The starting design is a nanobody that sits against a mostly helical face of its target, an Hpt domain-containing protein from Desulfobacterales. All structures and binding effects described here are computed, and only experiments could confirm them.

Target sequence: MNFKEMGANLGLDEDEFRELVELFIMSVGAEIKKLQQGLTVADAEQVMQCAHAIKGAAGNLGIMDVSDSANTIENQATNKDLTHVAQVVETLKEQFAVVQASVSS

Starting nanobody: QVQLVESGGGSVQPGESLRLSCQASGRIPSFSTMAWYRQAPGKQRELVARISRDGRTKYGDSAWGRFTISRDNTRNTVYLQMTSLNVEDTAVYYCNGRRLYITPNGIIADYWGRGTQVTVSS

Predicted structure:
């Protein structure tokens, strides 16, 4: 991730954007856990609500691979079709791990 | 309701010093960053100095080496120590507080003071 460029798109310097990504990691990490819990018990509404929150948060930061995966999950859950959600959740988790790694160097 | 109130402005001669302060009132979380901006007549508002919650600073080109920003997180207050003032420092100085957060609806909130006049003239 290019924190300087992404921050500039939001009117933030690199340090401000880095702080925002740290907040994102905490917030979205919690939403992913809640989403997985909802999937385990086939609670489509919980999956949808968590996916919606992840999509919005990622979109606001310009983390578009995460936002797009969350949008796919939200659409599947809205249609009460949880058949393929587990696969997209694994993709989402991989994309999220890349974001986590970006702040530790 | 949050209000930022600047104080310490005034009229001074070239070479003199001023200290600006800005205190946040109301029920407000700790700001991520606090900053001073200024606007001279006929010019755009420009960054003077910014300070993060953990004390990291950034200075605008015109302030480098002459101004020092500091903050007191306990009192939710930011200060600008200005030295070696010259006529080009004449402006209205504005306090800014920035809050960063994560929601689907927004990620940045800026709060502005009404400004305090600094005038440098011989």
């Amino acid at each position: 991730m290019n924190f300087k460029e992404m921050g500039a798109n939001l009117g933030l310097d690199e340090d401000e954007f880095r702080e925002l990504v740290e907040l994102f990691i905490m917030s979205v990490g919690a939403e992913i856990k809640k989403l997985q819990q909802g999937l385990t018990v086939a609670d489509a509404e919980q999956v949808m609500q968590c996916a919606h929150a992840i999509k919005g948060a990622a979109g606001n930061l310009g983390i578009m691979d995460v936002s797009d995966s969350a949008n796919t999950i939200e659409n599947q859950a809205t249609n009460k079709d949880l058949t393929h959600v587990a696969q997209v959740v694994e993709t989402l988790k991989e994309q999220f791990a890349v974001v986590q790694a970006s702040v530790s160097s | 309701q949050v209000q930022l109130v600047e104080s310490g402005g005034g009229s001074v001669q070239p070479g003199e010093s001023l200290r600006l302060s800005c205190q946040a009132s109301g029920r407000i979380p700790s700001f991520s960053t606090m900053a001073w901006y200024r606007q001279a007549p006929g010019k755009q508002r420009e960054l003077v100095a910014r300070i993060s919650r953990d004390g990291r600073t950034k200075y605008g080109d015109s302030a480098w080496g002459r101004f020092t920003i500091s903050r007191d997180n306990t009192r939710n207050t930011v200060y600008l120590q200005m030295t070696s003032l010259n006529v080009e420092d004449t402006a209205v100085y504005y306090c800014n507080g920035r809050r960063l957060y994560i929601t689907p609806n927004g990620i940045i909130a800026d709060y502005w003071g009404r400004g305090t006049q600094v005038t440098v003239s011989s």

Numbering runs sequentially along each chain. The binder's Ser32 and Thr33 in CDR1, and Arg50, Arg53 and Arg56 in CDR2, face an acidic patch formed by the target's Asp13, Asp15, Glu16 and Glu19. CDR3 reaches from there across a hydrophobic surface around target Leu20, Leu23 and Phe24 to Asn60. This design is the first running best.

What happens on changing serine 32 to tyrosine and tyrosine 101 to histidine? Ser32 hydrogen-bonds to target Glu19, while Tyr101 only grazes Leu20 and Leu23. The pair is predicted to destabilize the complex greatly. No reliable pose emerges, so neither swap can be singled out.

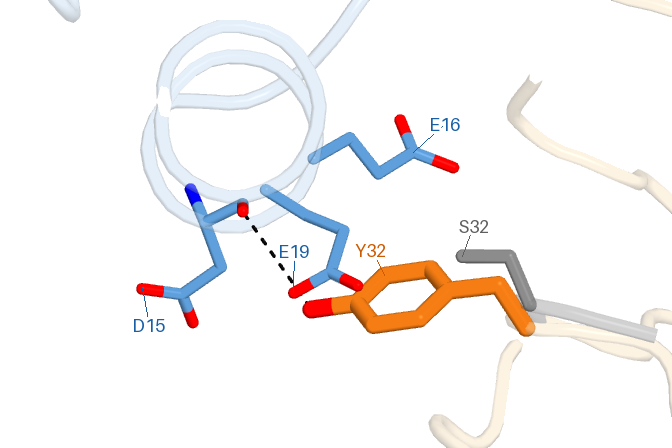
Serine 32 to tyrosine near target Asp15, Glu16 and Glu19, with the old side chain gray, the new one orange and target residues blue. Dashes in these pictures mark polar contacts in a single prediction; a bond that most other predictions lack is treated as absent in the text.

How about arginine 56 to leucine with asparagine 105 to glutamate? Arg56 forms a salt bridge with target Asp15, and Asn105 brushes Asn60. This mutant is predicted to stabilize the complex and becomes the running best. Leu56 still rests against Asp15, Glu105 stays peripheral, and the binder's Lys58 gains a salt bridge to target Asp13, which may make up for the one surrendered.

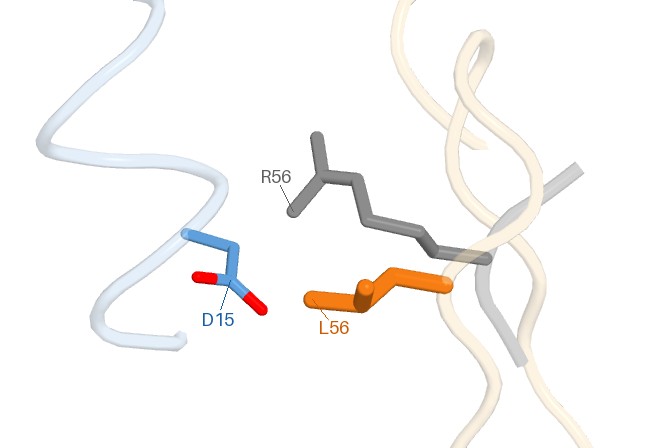
Arginine 56 to leucine beside target Asp15.

What follows from lysine 58 to arginine, arginine 98 to histidine and leucine 100 to lysine? Lys58 pairs with target Asp13, Arg98 engages Gly11, Leu12 and Glu16, and Leu100 lies against Leu12, Glu16, Glu19 and Leu20. The swaps are predicted to destabilize the complex sharply, leaving no dependable pose. One possible cost is putting a charge in the partly hydrophobic seat of Leu100.

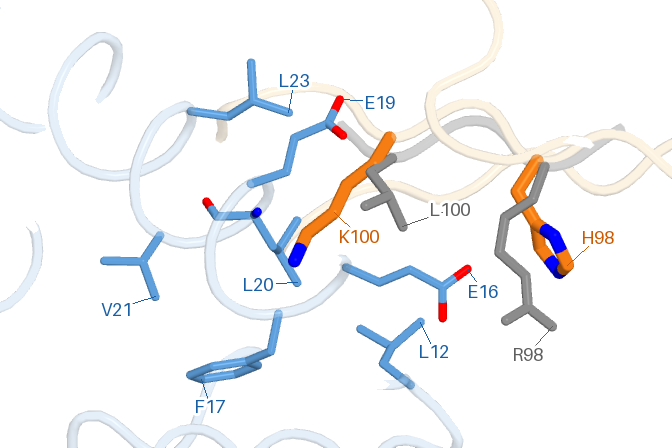
Leucine 100 to lysine and arginine 98 to histidine, overlaid on the earlier pose near target Leu12, Glu16, Glu19 and Leu20.

How does the binder fare with serine 32 to leucine, arginine 50 to lysine and leucine 56 to phenylalanine? Ser32 bonds to target Glu19, Arg50 bridges Asp13 and Glu16, and Leu56 touches Asp15. A large destabilization is predicted, and the binder's placement becomes uncertain. Lysine keeps the charge but may span neighboring carboxylates less well than arginine's broad tip.

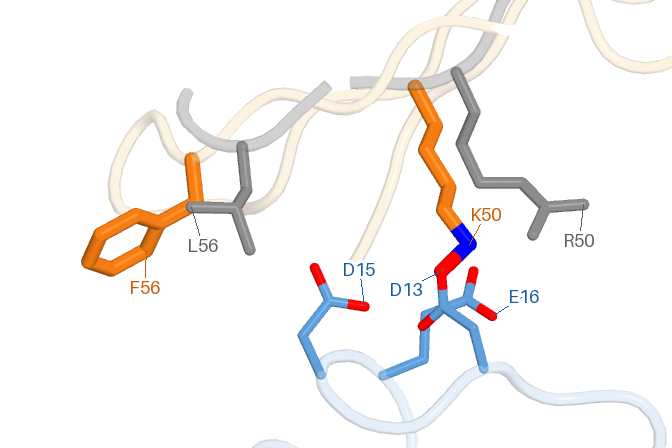
Arginine 50 to lysine and leucine 56 to phenylalanine near target Asp13, Asp15 and Glu16.

What of arginine 53 to asparagine and proline 104 to isoleucine? Arg53 forms a salt bridge with target Glu19, and Pro104 makes a backbone hydrogen bond with Asn60. Together they are predicted to destabilize the complex severely. Without a trustworthy pose, the lost charge pair and a looser CDR3 are only plausible causes.

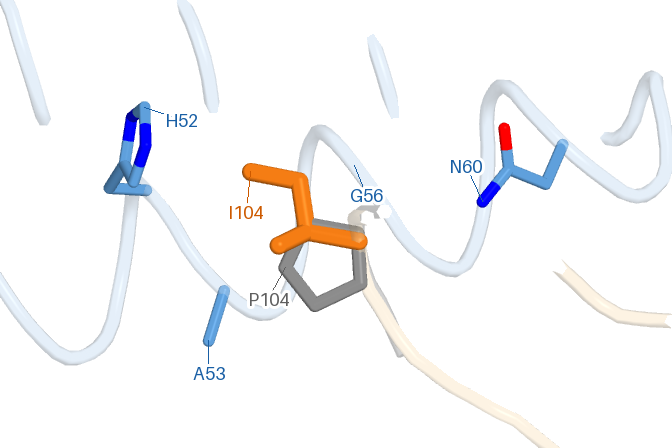
Proline 104 to isoleucine near target His52, Ala53, Gly56 and Asn60.

Which way do leucine 56 to tyrosine, lysine 58 to tyrosine and isoleucine 108 to threonine tip things? The old residues meet target Asp15, Asp13 and Leu12, respectively. This mutant is predicted to destabilize the complex greatly and cannot be placed reliably. Tyrosine cannot reproduce the Lys58 salt bridge, which may contribute.

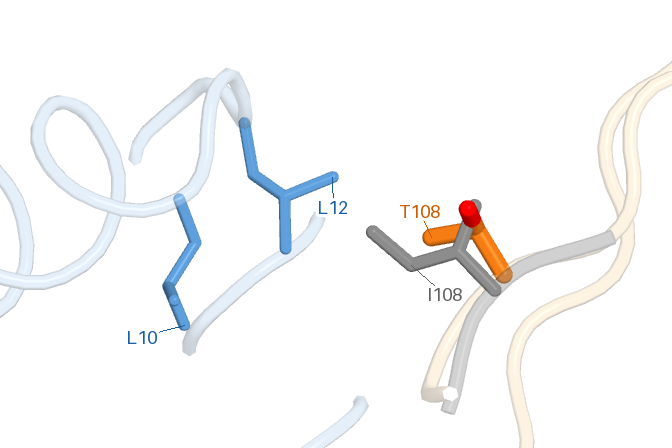
Isoleucine 108 to threonine near target Leu10 and Leu12.

What comes of arginine 53 to glutamate, isoleucine 102 to leucine and threonine 103 to isoleucine? Arg53 pairs with target Glu19, Ile102 nestles among Leu20, Leu23, Phe24, Ser27 and Leu61, and Thr103 has a backbone bond with Asn60. The complex is predicted to be much less stable, with no clear pose. Repulsion between the new glutamate and target Glu19 is a likely factor.

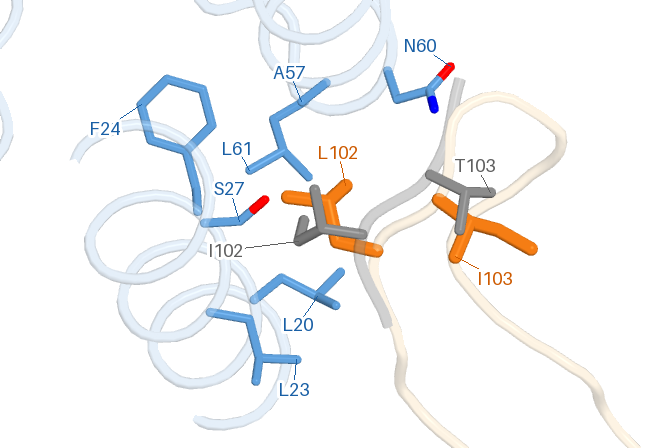
Isoleucine 102 to leucine and threonine 103 to isoleucine near target Leu20, Leu23, Phe24 and Asn60.

What about serine 32 to asparagine, threonine 33 to serine and aspartate 54 to glutamate? Ser32 bonds to target Glu19, Thr33 bonds to and leans on Glu16, and Asp54 has no lasting partner. These swaps are predicted to destabilize the complex strongly. The hydrogen bonds survive, but Ser33 loses the packing, and salt bridges vanish from binder Arg50 and Lys58 to target Asp13 and from binder Arg53 to Glu19. Even conservative swaps, it seems, can unsettle neighboring charge pairs.

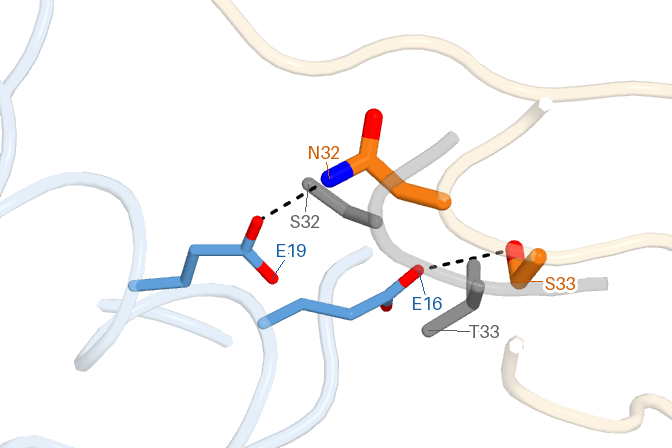
Serine 32 to asparagine and threonine 33 to serine near target Glu16 and Glu19.

How do arginine 53 to serine, leucine 100 to phenylalanine and proline 104 to alanine play out? Arg53 pairs with target Glu19, Leu100 covers Leu12, Glu16, Glu19 and Leu20, and Pro104 bonds with Asn60. The mutant is predicted to destabilize the complex. Phe100 and Ala104 retain those contacts, but Ser53 hardly reaches Glu19, making the missing salt bridge a suspect. Nearby, binder Arg50 settles against target Glu16, while binder Arg98 leaves Leu12.

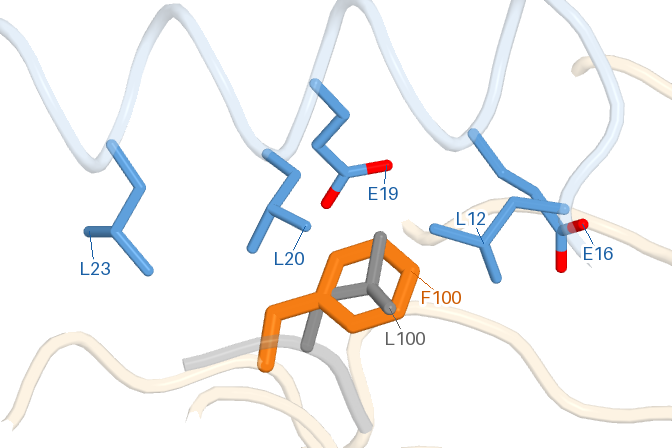
Leucine 100 to phenylalanine among target Leu12, Glu16, Glu19, Leu20 and Leu23.

What if the swaps are proline 104 to asparagine, isoleucine 107 to glycine and isoleucine 108 to valine? Pro104 bonds with target Asn60, Ile107 contacts Leu10, Leu20, Asn60 and Leu61, and Ile108 touches Leu12. They are predicted to destabilize the complex. Asn104 keeps the backbone bond and adds contact with target Gly56, and Val108 still meets Leu12. Gly107, however, only skims Leu20, so lost hydrophobic packing is the likeliest cost.

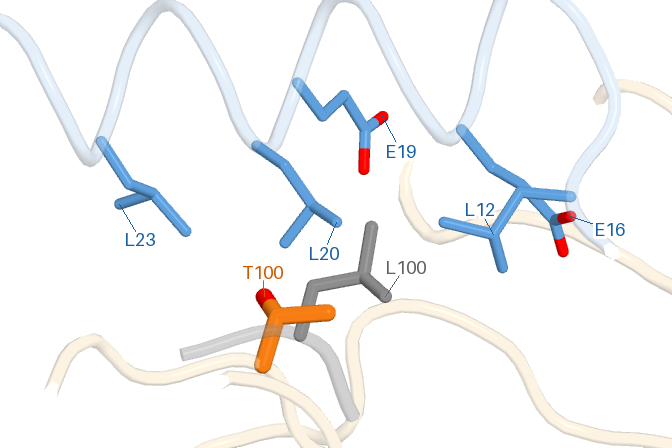
Proline 104 to asparagine and isoleucine 107 to glycine near target Leu20, Gly56, Asn60 and Leu61.

Where do leucine 56 to methionine and leucine 100 to threonine lead? Leu56 rests on target Asp15, and Leu100 on Leu12, Glu16, Glu19 and Leu20. The prediction is a large destabilization, without a credible pose. Threonine may be too short and polar to fill leucine's place.

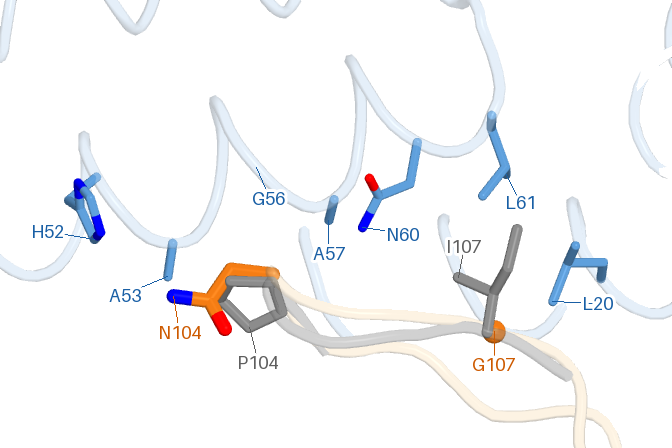
Leucine 100 to threonine among target Leu12, Glu16, Glu19, Leu20 and Leu23.

What is the effect of serine 32 to leucine, arginine 50 to leucine and isoleucine 102 to asparagine? Ser32 bonds to target Glu19, Arg50 pairs with Asp13 and Glu16, and Ile102 occupies the patch around Phe24. The mutant is predicted to destabilize the complex severely, and its pose is unresolved. The chemistry looks mismatched, with hydrocarbon facing acids and an amide facing hydrocarbon.

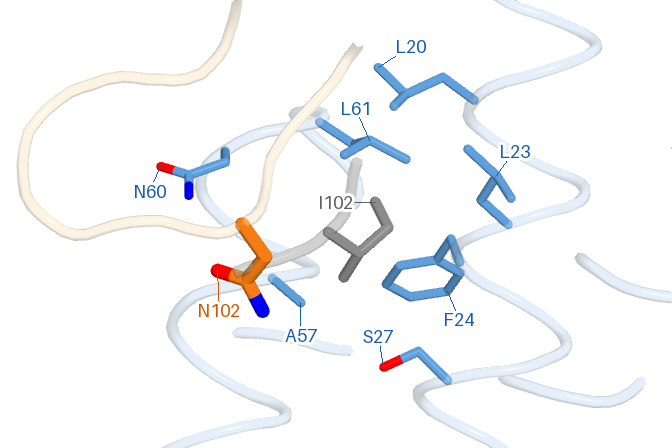
Isoleucine 102 to asparagine, overlaid on the earlier pose near target Leu20, Leu23, Phe24 and Leu61.

How does the complex respond to leucine 100 to isoleucine and isoleucine 102 to methionine? Both old residues touch target Leu20, with Leu100 extending toward Leu12 and Ile102 toward Phe24. The swaps are predicted to destabilize it greatly, and no firm pose results. Since both remain hydrophobic, shape probably matters at one or both positions.

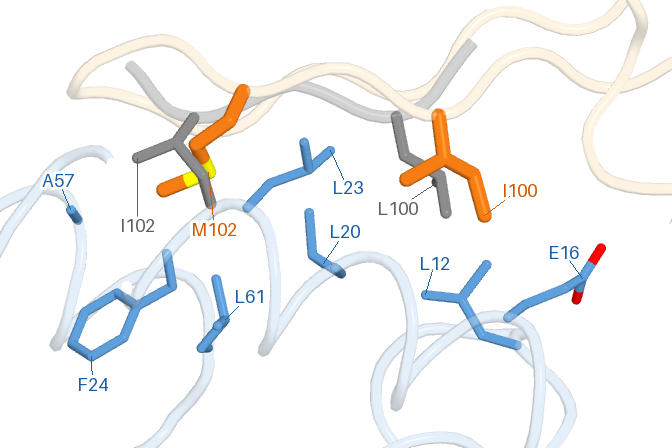
Isoleucine 102 to methionine and leucine 100 to isoleucine near target Leu12, Leu20, Leu23 and Phe24.

What about threonine 103 to serine with isoleucine 107 to valine? Thr103 has a backbone bond with target Asn60, and Ile107 contacts Leu10, Leu20, Asn60 and Leu61. The pair is predicted to stabilize the complex, and both swaps join the running best. Ser103 keeps the bond, while Val107 holds only Leu20 and Asn60. These contacts do not explain the gain.

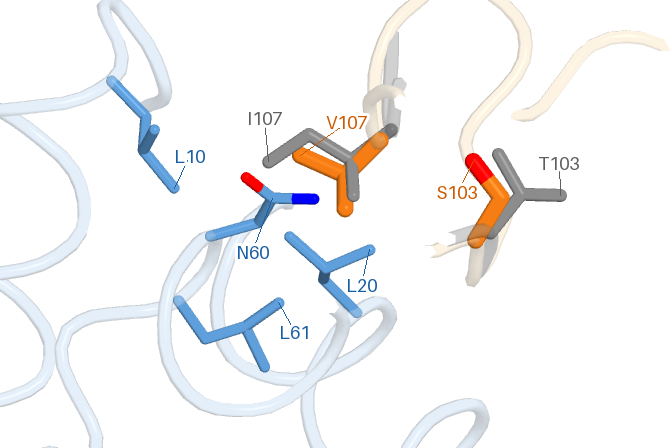
Isoleucine 107 to valine and threonine 103 to serine near target Leu10, Leu20, Asn60 and Leu61.

What happens with leucine 100 to phenylalanine and isoleucine 102 to glutamate? Leu100 lies on target Leu12, Glu16, Glu19 and Leu20, and Ile102 on Leu20, Leu23, Phe24 and Ser27. This mutant is predicted to destabilize the complex sharply and has no reliable placement. Phe100 kept its contacts in an earlier mutant, so suspicion falls mainly on burying glutamate in the hydrophobic patch.

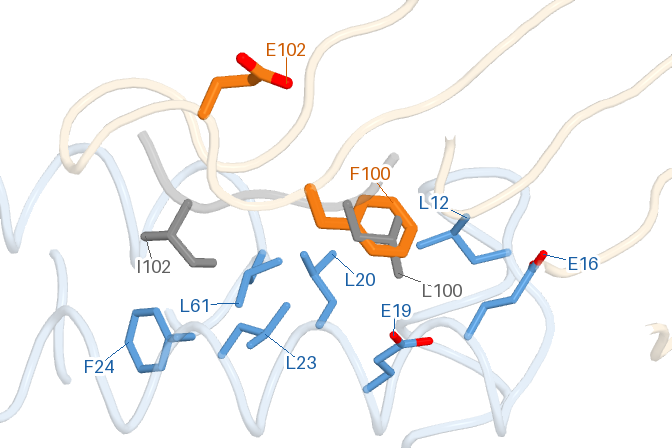
Leucine 100 to phenylalanine and isoleucine 102 to glutamate near target Leu12, Glu16, Leu20 and Phe24.

How do serine 32 to tyrosine, arginine 98 to leucine and isoleucine 108 to arginine fare? Ser32 bonds to target Glu19, and Ile108 touches Leu10 and Leu12. Arg98 pairs with target Glu16, leans on Leu12 and bonds to the Gly11 backbone. The swaps are predicted to stabilize the complex greatly, giving a new running best. Tyr32 hydrogen-bonds to target Asp15 and lies along Asp15, Glu16 and Glu19. Leu98 rests on Glu16 and Arg108 bonds to the backbone of Leu10 and Gly11, although binder Leu100 loses touch with Leu20. Arg108 may take over the loop-holding role of Arg98 while tyrosine broadens the interface. Tyr32 also appeared in the first mutant, so the accompanying swaps seem to matter.

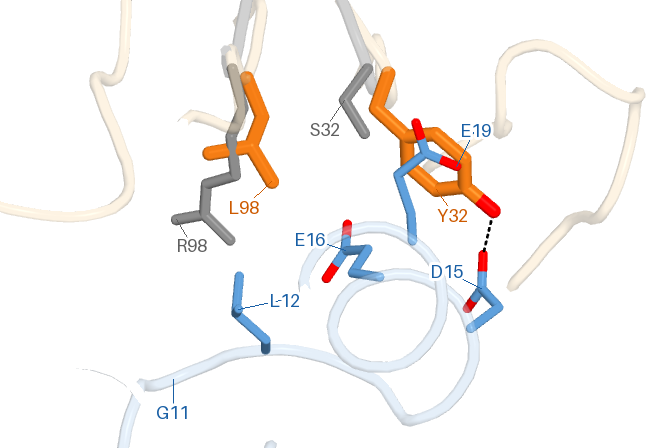
Serine 32 to tyrosine and arginine 98 to leucine near target Gly11, Leu12, Asp15, Glu16 and Glu19.

What comes of leucine 98 to phenylalanine and isoleucine 102 to leucine? Leu98 touches target Glu16, and Ile102 meets Leu20, Leu23, Phe24 and Ser27. The pair is predicted to destabilize the complex strongly, with no dependable pose. The ring may crowd its site, or leucine's different branching may fit the hydrophobic patch poorly.

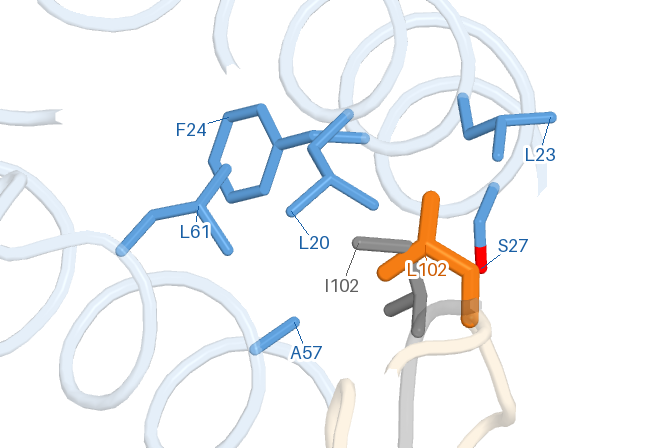
Isoleucine 102 to leucine among target Leu20, Leu23, Phe24 and Ser27.

The best design overall carries Tyr32, Leu56, Leu98, Ser103, Glu105, Val107 and Arg108. Its interface is modelled with confidence, and its complex is predicted to be far more stable than the starting one.

Final nanobody: QVQLVESGGGSVQPGESLRLSCQASGRIPSFYTMAWYRQAPGKQRELVARISRDGLTKYGDSAWGRFTISRDNTRNTVYLQMTSLNVEDTAVYYCNGLRLYISPEGVRADYWGRGTQVTVSS

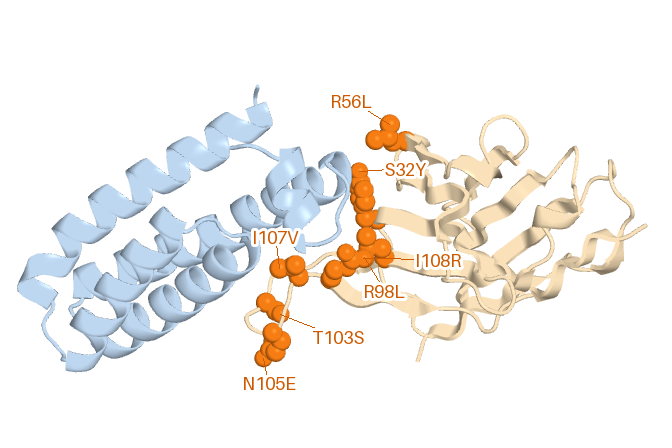
The final complex, with the target pale blue, the binder pale orange and side chains that differ from the start as orange spheres.

Against this target, the predictions favor positive side chains at binder positions 50, 53 and 58 to meet the acidic patch, with Tyr32 and Thr33 adding hydrogen bonds. Not every arginine is needed: leucine serves at 56, and at 98 when accompanied by Tyr32 and by Arg108 on the target's loop backbone.

In CDR3, they favor leucine at 100, isoleucine at 102 on the hydrophobic patch, a compact hydrophobic residue at 107, and backbone bonds from 103 and 104 to target Asn60. Every mutant altering 100 or 102 fares worse, though always alongside other swaps. The predictions argue against putting polar or charged groups at those positions, assuming that similar hydrophobic residues are interchangeable there, stripping the side chain from 107, or giving up the salt bridges to target Asp13 and Glu19.